An arginine on one strand of the target, a DUF1775 domain-containing protein from Pseudomonadota, offered the starting nanobody both a positive charge to pair with and a long side chain to lie against.

Target sequence: MKKCFTLLALMGATAAQAHVTLDPSTATAGAYQKLAFRVGHGCDGKATTGLTVTLPDGATHAKPMPKPGWKIAVTDSGALHEISWRGGSLPDAYFDEFVVQVKLSGEPGKLYFRVVQECGKVSVAWDEIAGEKMKAPAPVLDVLPAPAGAQAHAH

Starting nanobody: QVQLVESGGGLVQAGGSLRLSCAASGFTSDFSVIHWYRQAPGKEREWVAAINYYIGRPHYADSVKGRFTISRDNAKNTVYLQMNSLKPEDTAVYYCNVEEPTEDVTTDDYWGQGTQVTVSA

This is the structural model for those sequences.
């Protein structure tokens, strides 16, 4: 009978997400999908005062959810499709979500939503898509193929 | 009221450069986006480039990437389109356009009068 207390280093590293992230992380091709852009921190402790999301081609018909305390604008000219929330204040100690409904194309694959986060006069671009170690990755949605039966019924 | 005045157009040989200016004033929104469009004779107007006025993020049509650069000078209320390596197919009237959001999450579009760019072979 041998009792060695192994010191279990609990790796309870809560992933305090500094990044702007996306909820959900997956969705079904061809669907209307609610997207929440999650902001868990400001820029170097400063409050978030603006968020601008550039939509990829696979996400269209953007309709933002009303957000008290924020002005919302939709840009839909030429090839540029963006949603901006500005004029609010999200303190660094708080978490919030910036919500939009989109229509997803029928093409499965990864959609990257490039984001600029403003904290007063400074900003962070969350727009890296490829690279070995991304310091400021773009939020990503993994779009999965639609189930065959669901498409046959959805006429 | 929003006012837009384009300048800097002219005649240039292929391979040359021009810088267009759009003096743009009267914005009331923190969300204004400045666009350049162009229209060649007998063709539909096409989008060229855009910049968010206050965050300064540039966007380009594929046909001009690497040759054209959009920029702003907020102290002068001016947006520039630097056009390098010009080709005869770049010949068009170039228009400055401001997309200004309204309170109902729609936008108003304001257009300048245009400036002619002619690229000779």
């Amino acid at each position: 009978m041998k009792k060695c207390f192994t010191l279990l280093a609990l790796m309870g590293a809560t992933a305090a997400q500094a990044h702007v992230t996306l909820d959900p992380s997956t969705a079904t091709a061809g669907a209307y999908q609610k997207l929440a852009f999650r902001v868990g921190h400001g820029c170097d402790g400063k409050a978030t005062t603006g968020l601008t999301v550039t939509l990829p081609d696979g996400a269209t018909h953007a309709k933002p959810m009303p957000k008290p305390g924020w002005k919302i604008a939709v840009t839909d000219s030429g090839a540029l499709h963006e949603i901006s929330w500005r004029g609010g204040s999200l303190p660094d100690a708080y978490f919030d979500e910036f919500v939009v409904q989109v229509k997803l194309s029928g093409e499965p694959g990864k959609l990257y939503f490039r984001v600029v986060q403003e904290c007063g006069k400074v900003s962070v671009a969350w727009d890296e898509i490829a690279g070995e170690k991304m310091k400021a990755p773009a939020p990503v949605l993994d779009v999965l193929p639609a189930p065959a039966g669901a498409q046959a019924h959805a006429h | 009221q929003v006012q837009l005045v384009e300048s800097g157009g002219g005649l240039v040989q292929a391979g040359g450069s021009l810088r267009l200016s759009c003096a743009a004033s009267g914005f009331t929104s923190d969300f204004s986006v400045i666009h350049w469009y162009r229209q060649a004779p007998g063709k539909e107007r096409e989008w060229v480039a855009a910049i968010n006025y206050y965050i300064g993020r540039p966007h380009y049509a594929d046909s001009v990437k690497g040759r054209f650069t959009i920029s702003r000078d907020n102290a002068k209320n001016t947006v520039y389109l630097q056009m390098n390596s010009l080709k005869p197919e770049d010949t068009a009237v170039y228009y400055c356009n401001v997309e200004e959001p309204t309170e109902d999450v729609t936008t108003d579009d304001y257009w300048g009068q245009g400036t002619q760019v002619t690229v000779s072979a």

Everything said here about binding, structures and outcomes alike, comes from computed predictions and was not measured. Residues are numbered sequentially along each chain, without an antibody numbering scheme.

That arginine, R86, formed a salt bridge with the binder's D30 and lay against its F31 and Y54. Nearby, the target's E82 hydrogen-bonded to the binder's N52 and H59. Each trial modified the baseline, meaning the best design up to that point.

## Trial 1: position 31

Binding after F to Y at position 31 was predicted to be much weaker. In CDR1, F31 had rested on the target's K71, I72, A73, S84 and R86. The variant could not be placed confidently on the target. Tyrosine adds only a hydroxyl, so this spot may lack room or a partner for it.

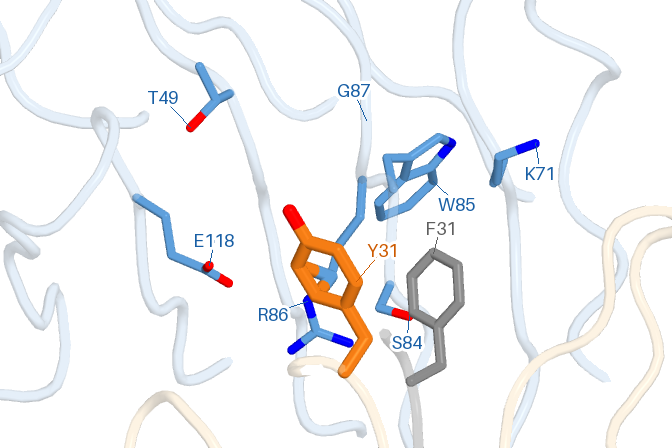
F to Y at position 31 near the target's K71, S84 and R86, with the old side chain gray, the new one orange and target residues blue. Each close-up shows one of several predicted models, with close polar atoms joined by dashes; the text follows the consensus of the predictions, so the two can differ.

## Trial 2: positions 54 and 107

For the variant with Y to R at position 54 and T to V at position 107, expected binding was far weaker than the baseline's. Y54 in CDR2 had lain against the target's R86, while T107 in CDR3 only grazed its V74. No reliable complex emerged. An arginine beside R86 could be repelled, but neither mutation was tested alone.

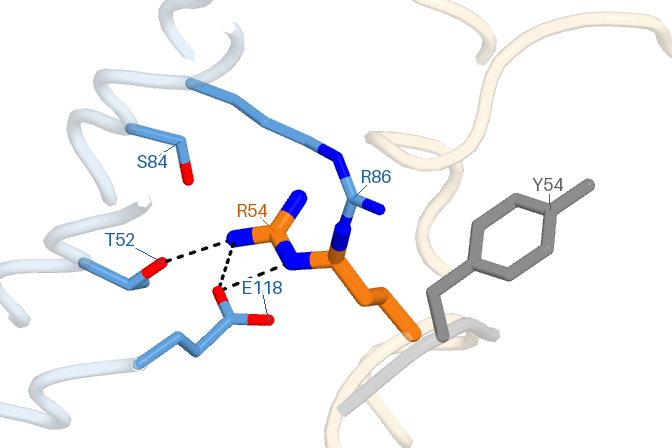
Y to R at position 54, with the target's T52, S84, R86 and E118.

## Trial 3: positions 54 and 101

With Y to Q at position 54 and P to I at position 101, the predicted interface was far worse, and the binder's placement was uncertain. Glutamine removed the ring next to the target's R86. Isoleucine replaced a CDR3 proline that had touched the target's A73 and may have stiffened the loop. Either change could have been responsible.

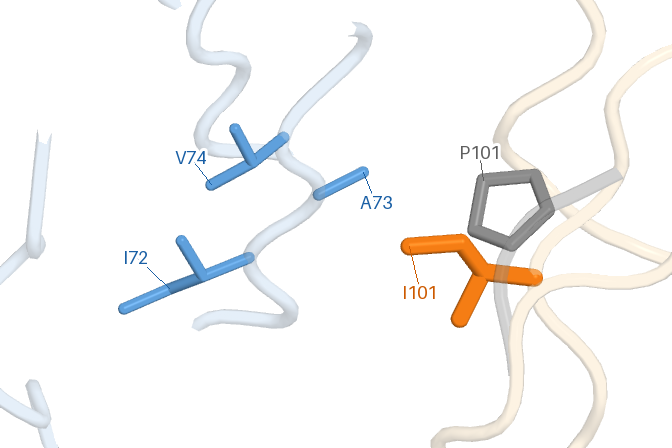
P to I at position 101, with the target's I72, A73 and V74.

## Trial 4: position 99

Changing E to P at position 99 made the nanobody a much looser partner in the prediction. E99 in CDR3 had hydrogen-bonded to the target's S77 and to the backbone of its D76. The variant had no dependable binding position. Proline's side chain cannot make those bonds, and it may also have distorted the loop.

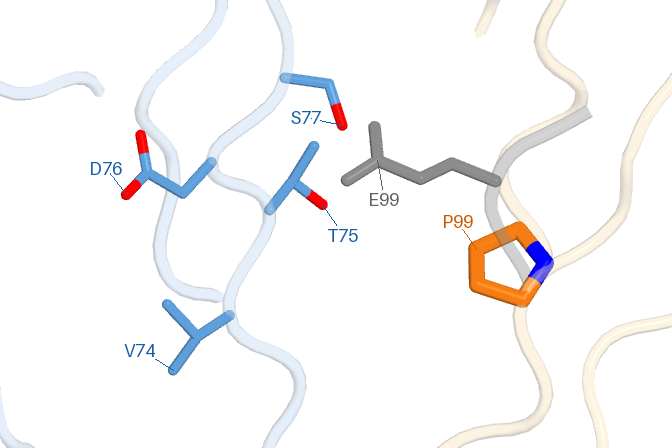
E to P at position 99, with the target's V74 through S77.

## Trial 5: position 105

V to L at position 105 was computed to bind better than the baseline. V105 in CDR3 had only brushed the target's I72 and V74, whereas leucine settled against P64 and I72. Its extra carbon probably helped it reach that nonpolar patch. The binder's H35 also gained contact with the target's L80, and its E99 bonded to the backbone of S77. The mutation was carried forward.

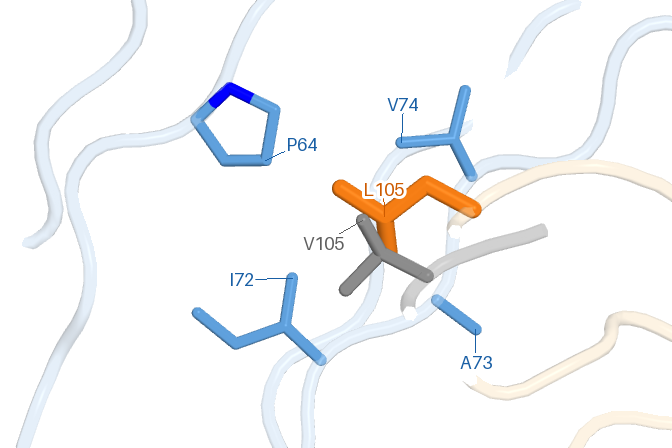
V to L at position 105, with the target's P64, I72, A73 and V74.

## Trial 6: positions 59 and 105

After H to G at position 59 and L to F at position 105, predicted binding was much weaker. H59 in CDR2 had touched the target's L80 and hydrogen-bonded to its E82, and glycine has no side chain for either job. Phenylalanine may have been too bulky beside the target's P64 and I72. The model gave no trustworthy complex, and the two effects could not be separated.

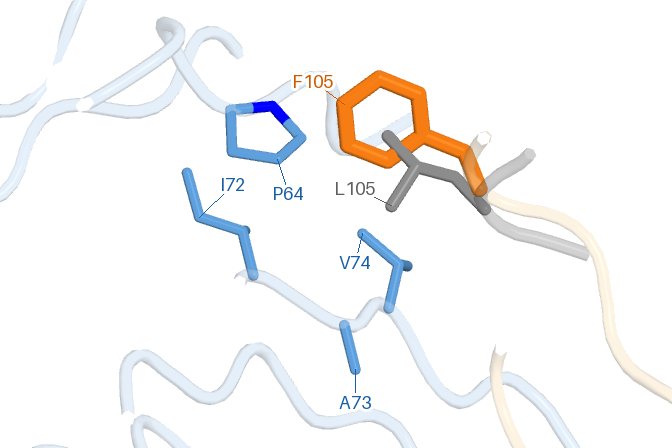
L to F at position 105, with the target's P64, I72, A73 and V74.

## Trial 7: positions 30 and 109

The variant with D to E at position 30 and D to N at position 109 was expected to bind more strongly than the baseline. In CDR1, D30 had made a salt bridge and a backbone hydrogen bond with the target's R86. The longer E30 lacked that hydrogen bond, but lay along R86 and formed salt bridges with both it and K71. Position 109 in CDR3 skimmed the target's S77 before and after. The contacts pointed to E30, though removing the charge at 109 may have contributed. Both mutations were kept.

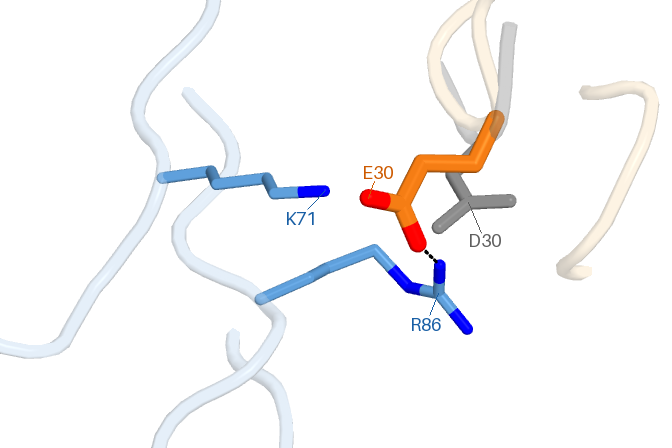
D to E at position 30, with the target's K71 and R86.

## Trial 8: positions 99 and 101

Combining E to P at position 99 with P to V at position 101 gave a far poorer predicted interface, with no settled placement. E99 had been engaging the target's T75, D76 and S77, and P101 its A73. Proline at 99 had already produced such a result alone, so little could be learned about the valine.

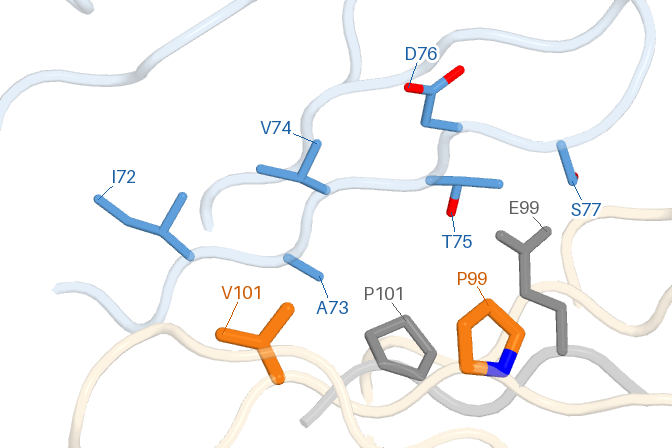
E to P at position 99 and P to V at position 101, with the target's I72 through S77.

## Trial 9: position 52

With N to R at position 52, the target was predicted to hold the binder more loosely. N52 in CDR2 had hydrogen-bonded to the target's E82. Arginine made a salt bridge there, hydrogen-bonded to T75 and S84, and touched T52. However, the binder's V33 lost the target's T75, its I55 lost T52, and its E99 lost the bond to the S77 backbone. The larger side chain seemed to gain contacts at its neighbors' expense.

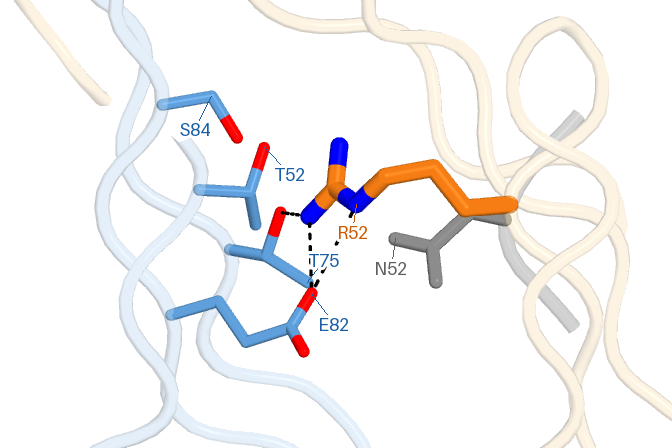
N to R at position 52, with the target's T52, T75, E82 and S84.

## Trial 10: position 52

Modelled binding after N to F at position 52 was far weaker. The ring leaned on the target's L80 and E82 but could not hydrogen-bond to the acid. The binder's V33 again lost T75, and its I55 lost both T52 and V116. Both replacements at 52 thus suggested crowding, made worse here by the missing polar partner for E82.

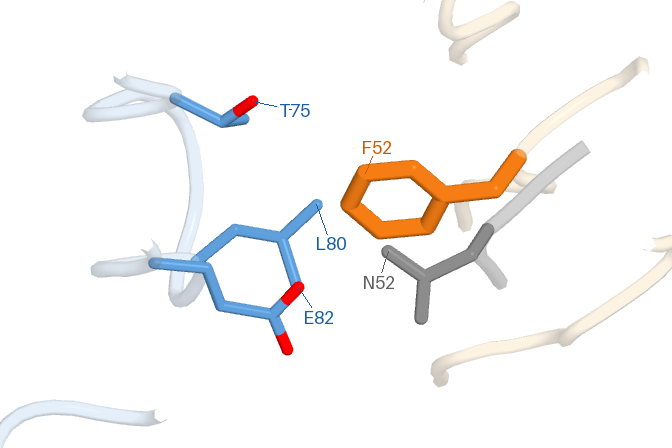
N to F at position 52, with the target's T75, L80 and E82.

## Trial 11: position 57

For R to Y at position 57, the expectation was stronger binding than the baseline's. R57 in CDR2 had formed a salt bridge with the target's D127 but sat close to its positively charged R114. Tyrosine lay against V116 and D127 and hydrogen-bonded to the latter, plausibly relieving repulsion while keeping a polar link. Elsewhere, the binder's T107 reached the target's T75, and its E30 traded the salt bridge with R86 for a backbone hydrogen bond. This variant became the baseline.

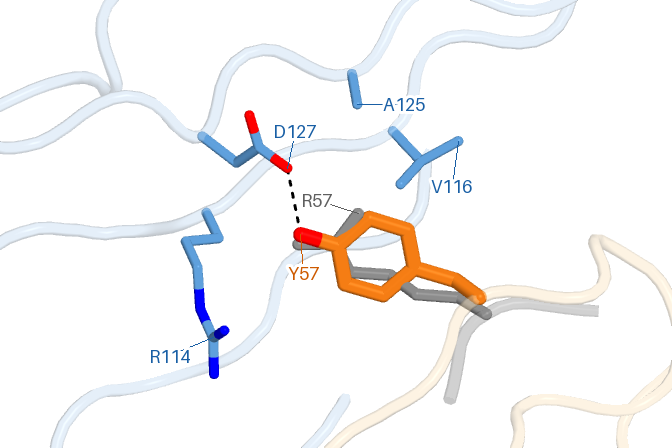
R to Y at position 57, with the target's R114, V116, A125 and D127.

## Trial 12: position 57

Y to I at position 57 gave a worse predicted interface. Isoleucine kept the contact with the target's V116 but no longer reached D127, and the binder's H59 lost the target's T54. Since isoleucine is also uncharged, tyrosine's advantage probably involved its reach and hydroxyl as well as its neutrality.

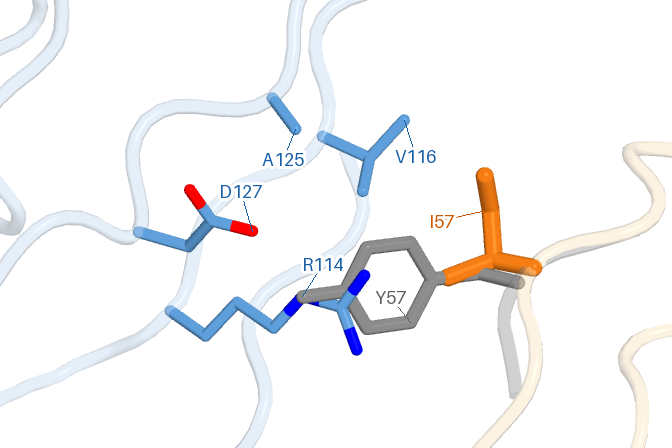
Y to I at position 57, with the target's R114, V116, A125 and D127.

## Trial 13: position 50

Introducing A to M at position 50 made the nanobody a much looser partner by computation. A50 in CDR2 had scarcely reached the target's L80. Methionine pressed against it, while the binder's H35 lost that contact. Crowding was possible, but the contacts did not explain so large a drop.

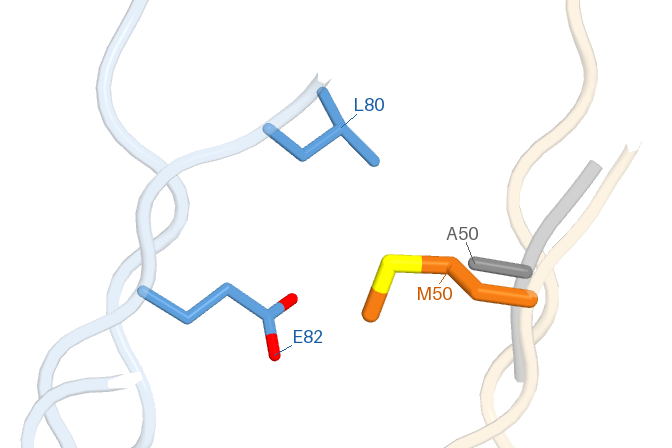
A to M at position 50, with the target's L80 and E82.

## Trial 14: position 99

E to Y at position 99 came out worse than the baseline in predicted binding. Tyrosine covered the target's T75 through S77 and kept the bond to the D76 backbone, but lost glutamate's hydrogen bonds to S77. The binder's V33, H35 and framework Y37 also lost contacts along this stretch. Like the proline result, this suggested that glutamate's hydrogen bonds mattered.

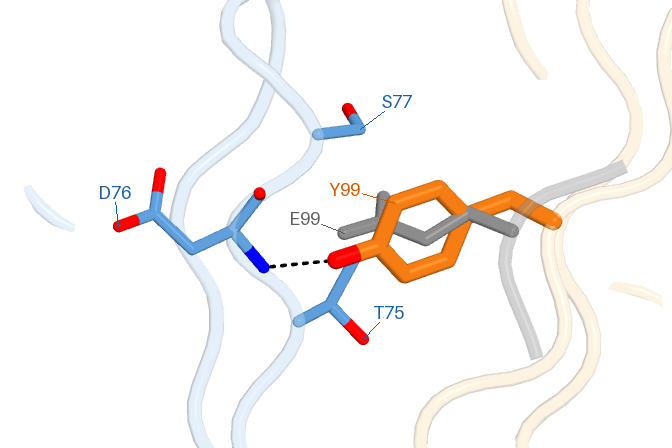
E to Y at position 99, with the target's T75, D76 and S77.

## Trial 15: position 31

Binding after F to I at position 31 was predicted to be weaker. Isoleucine still touched the target's A73, S84 and R86 but missed K71, and the neighboring E30 lost its salt bridge to that lysine. With tyrosine also disfavored, the site appeared to suit a flat ring without a polar tip.

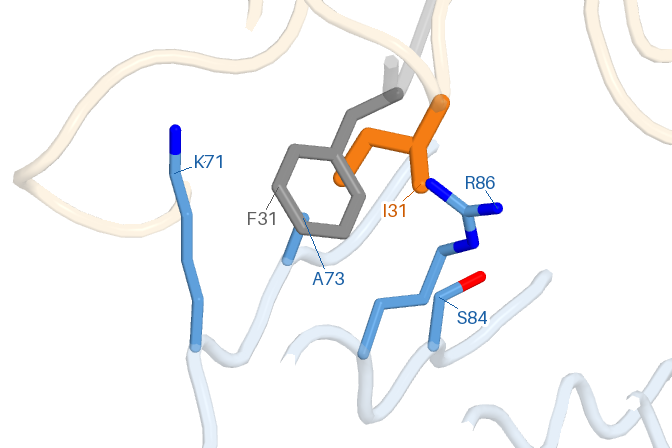
F to I at position 31, with the target's K71, A73, S84 and R86.

## The final design

The best design came from trial 11 and carried E30, Y57, L105 and N109. Its interface was modelled with confidence, and it was predicted to bind far better than the starting nanobody.

Final sequence: QVQLVESGGGLVQAGGSLRLSCAASGFTSEFSVIHWYRQAPGKEREWVAAINYYIGYPHYADSVKGRFTISRDNAKNTVYLQMNSLKPEDTAVYYCNVEEPTEDLTTDNYWGQGTQVTVSA

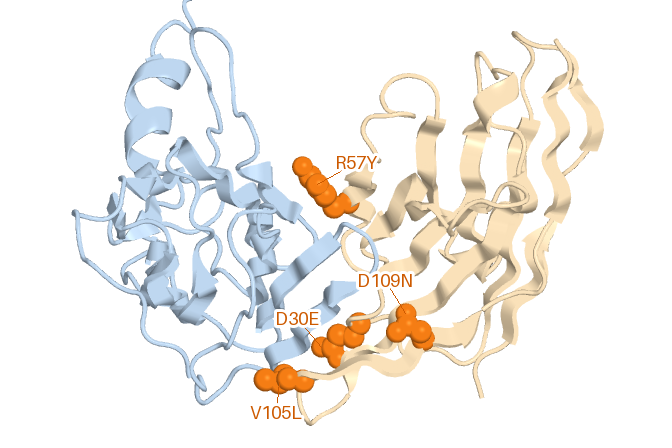
The whole final complex, with the target pale blue, the binder pale orange and side chains that differ from the start as orange spheres.

## What the target wants

The predictions favored phenylalanine at binder position 31, against the target's K71, A73, S84 and R86. They also favored a compact polar residue at 52 facing E82, tyrosine at 57 spanning V116 and D127, and glutamate at 99 hydrogen-bonding to D76 and S77. Leucine suited 105, near the target's P64. Glutamate at 30 paired with the target's K71, though it was only tested together with N109. The binder's Y54, H59 and P101 also contributed contacts, but were never changed alone.

The predictions argued against extra bulk at 50 or 52, tyrosine or isoleucine at 31, and proline or tyrosine at 99. At 57, they disfavored both a positive charge near the target's R114 and a side chain too short to reach its D127. New contacts tended not to pay off when neighboring residues lost theirs.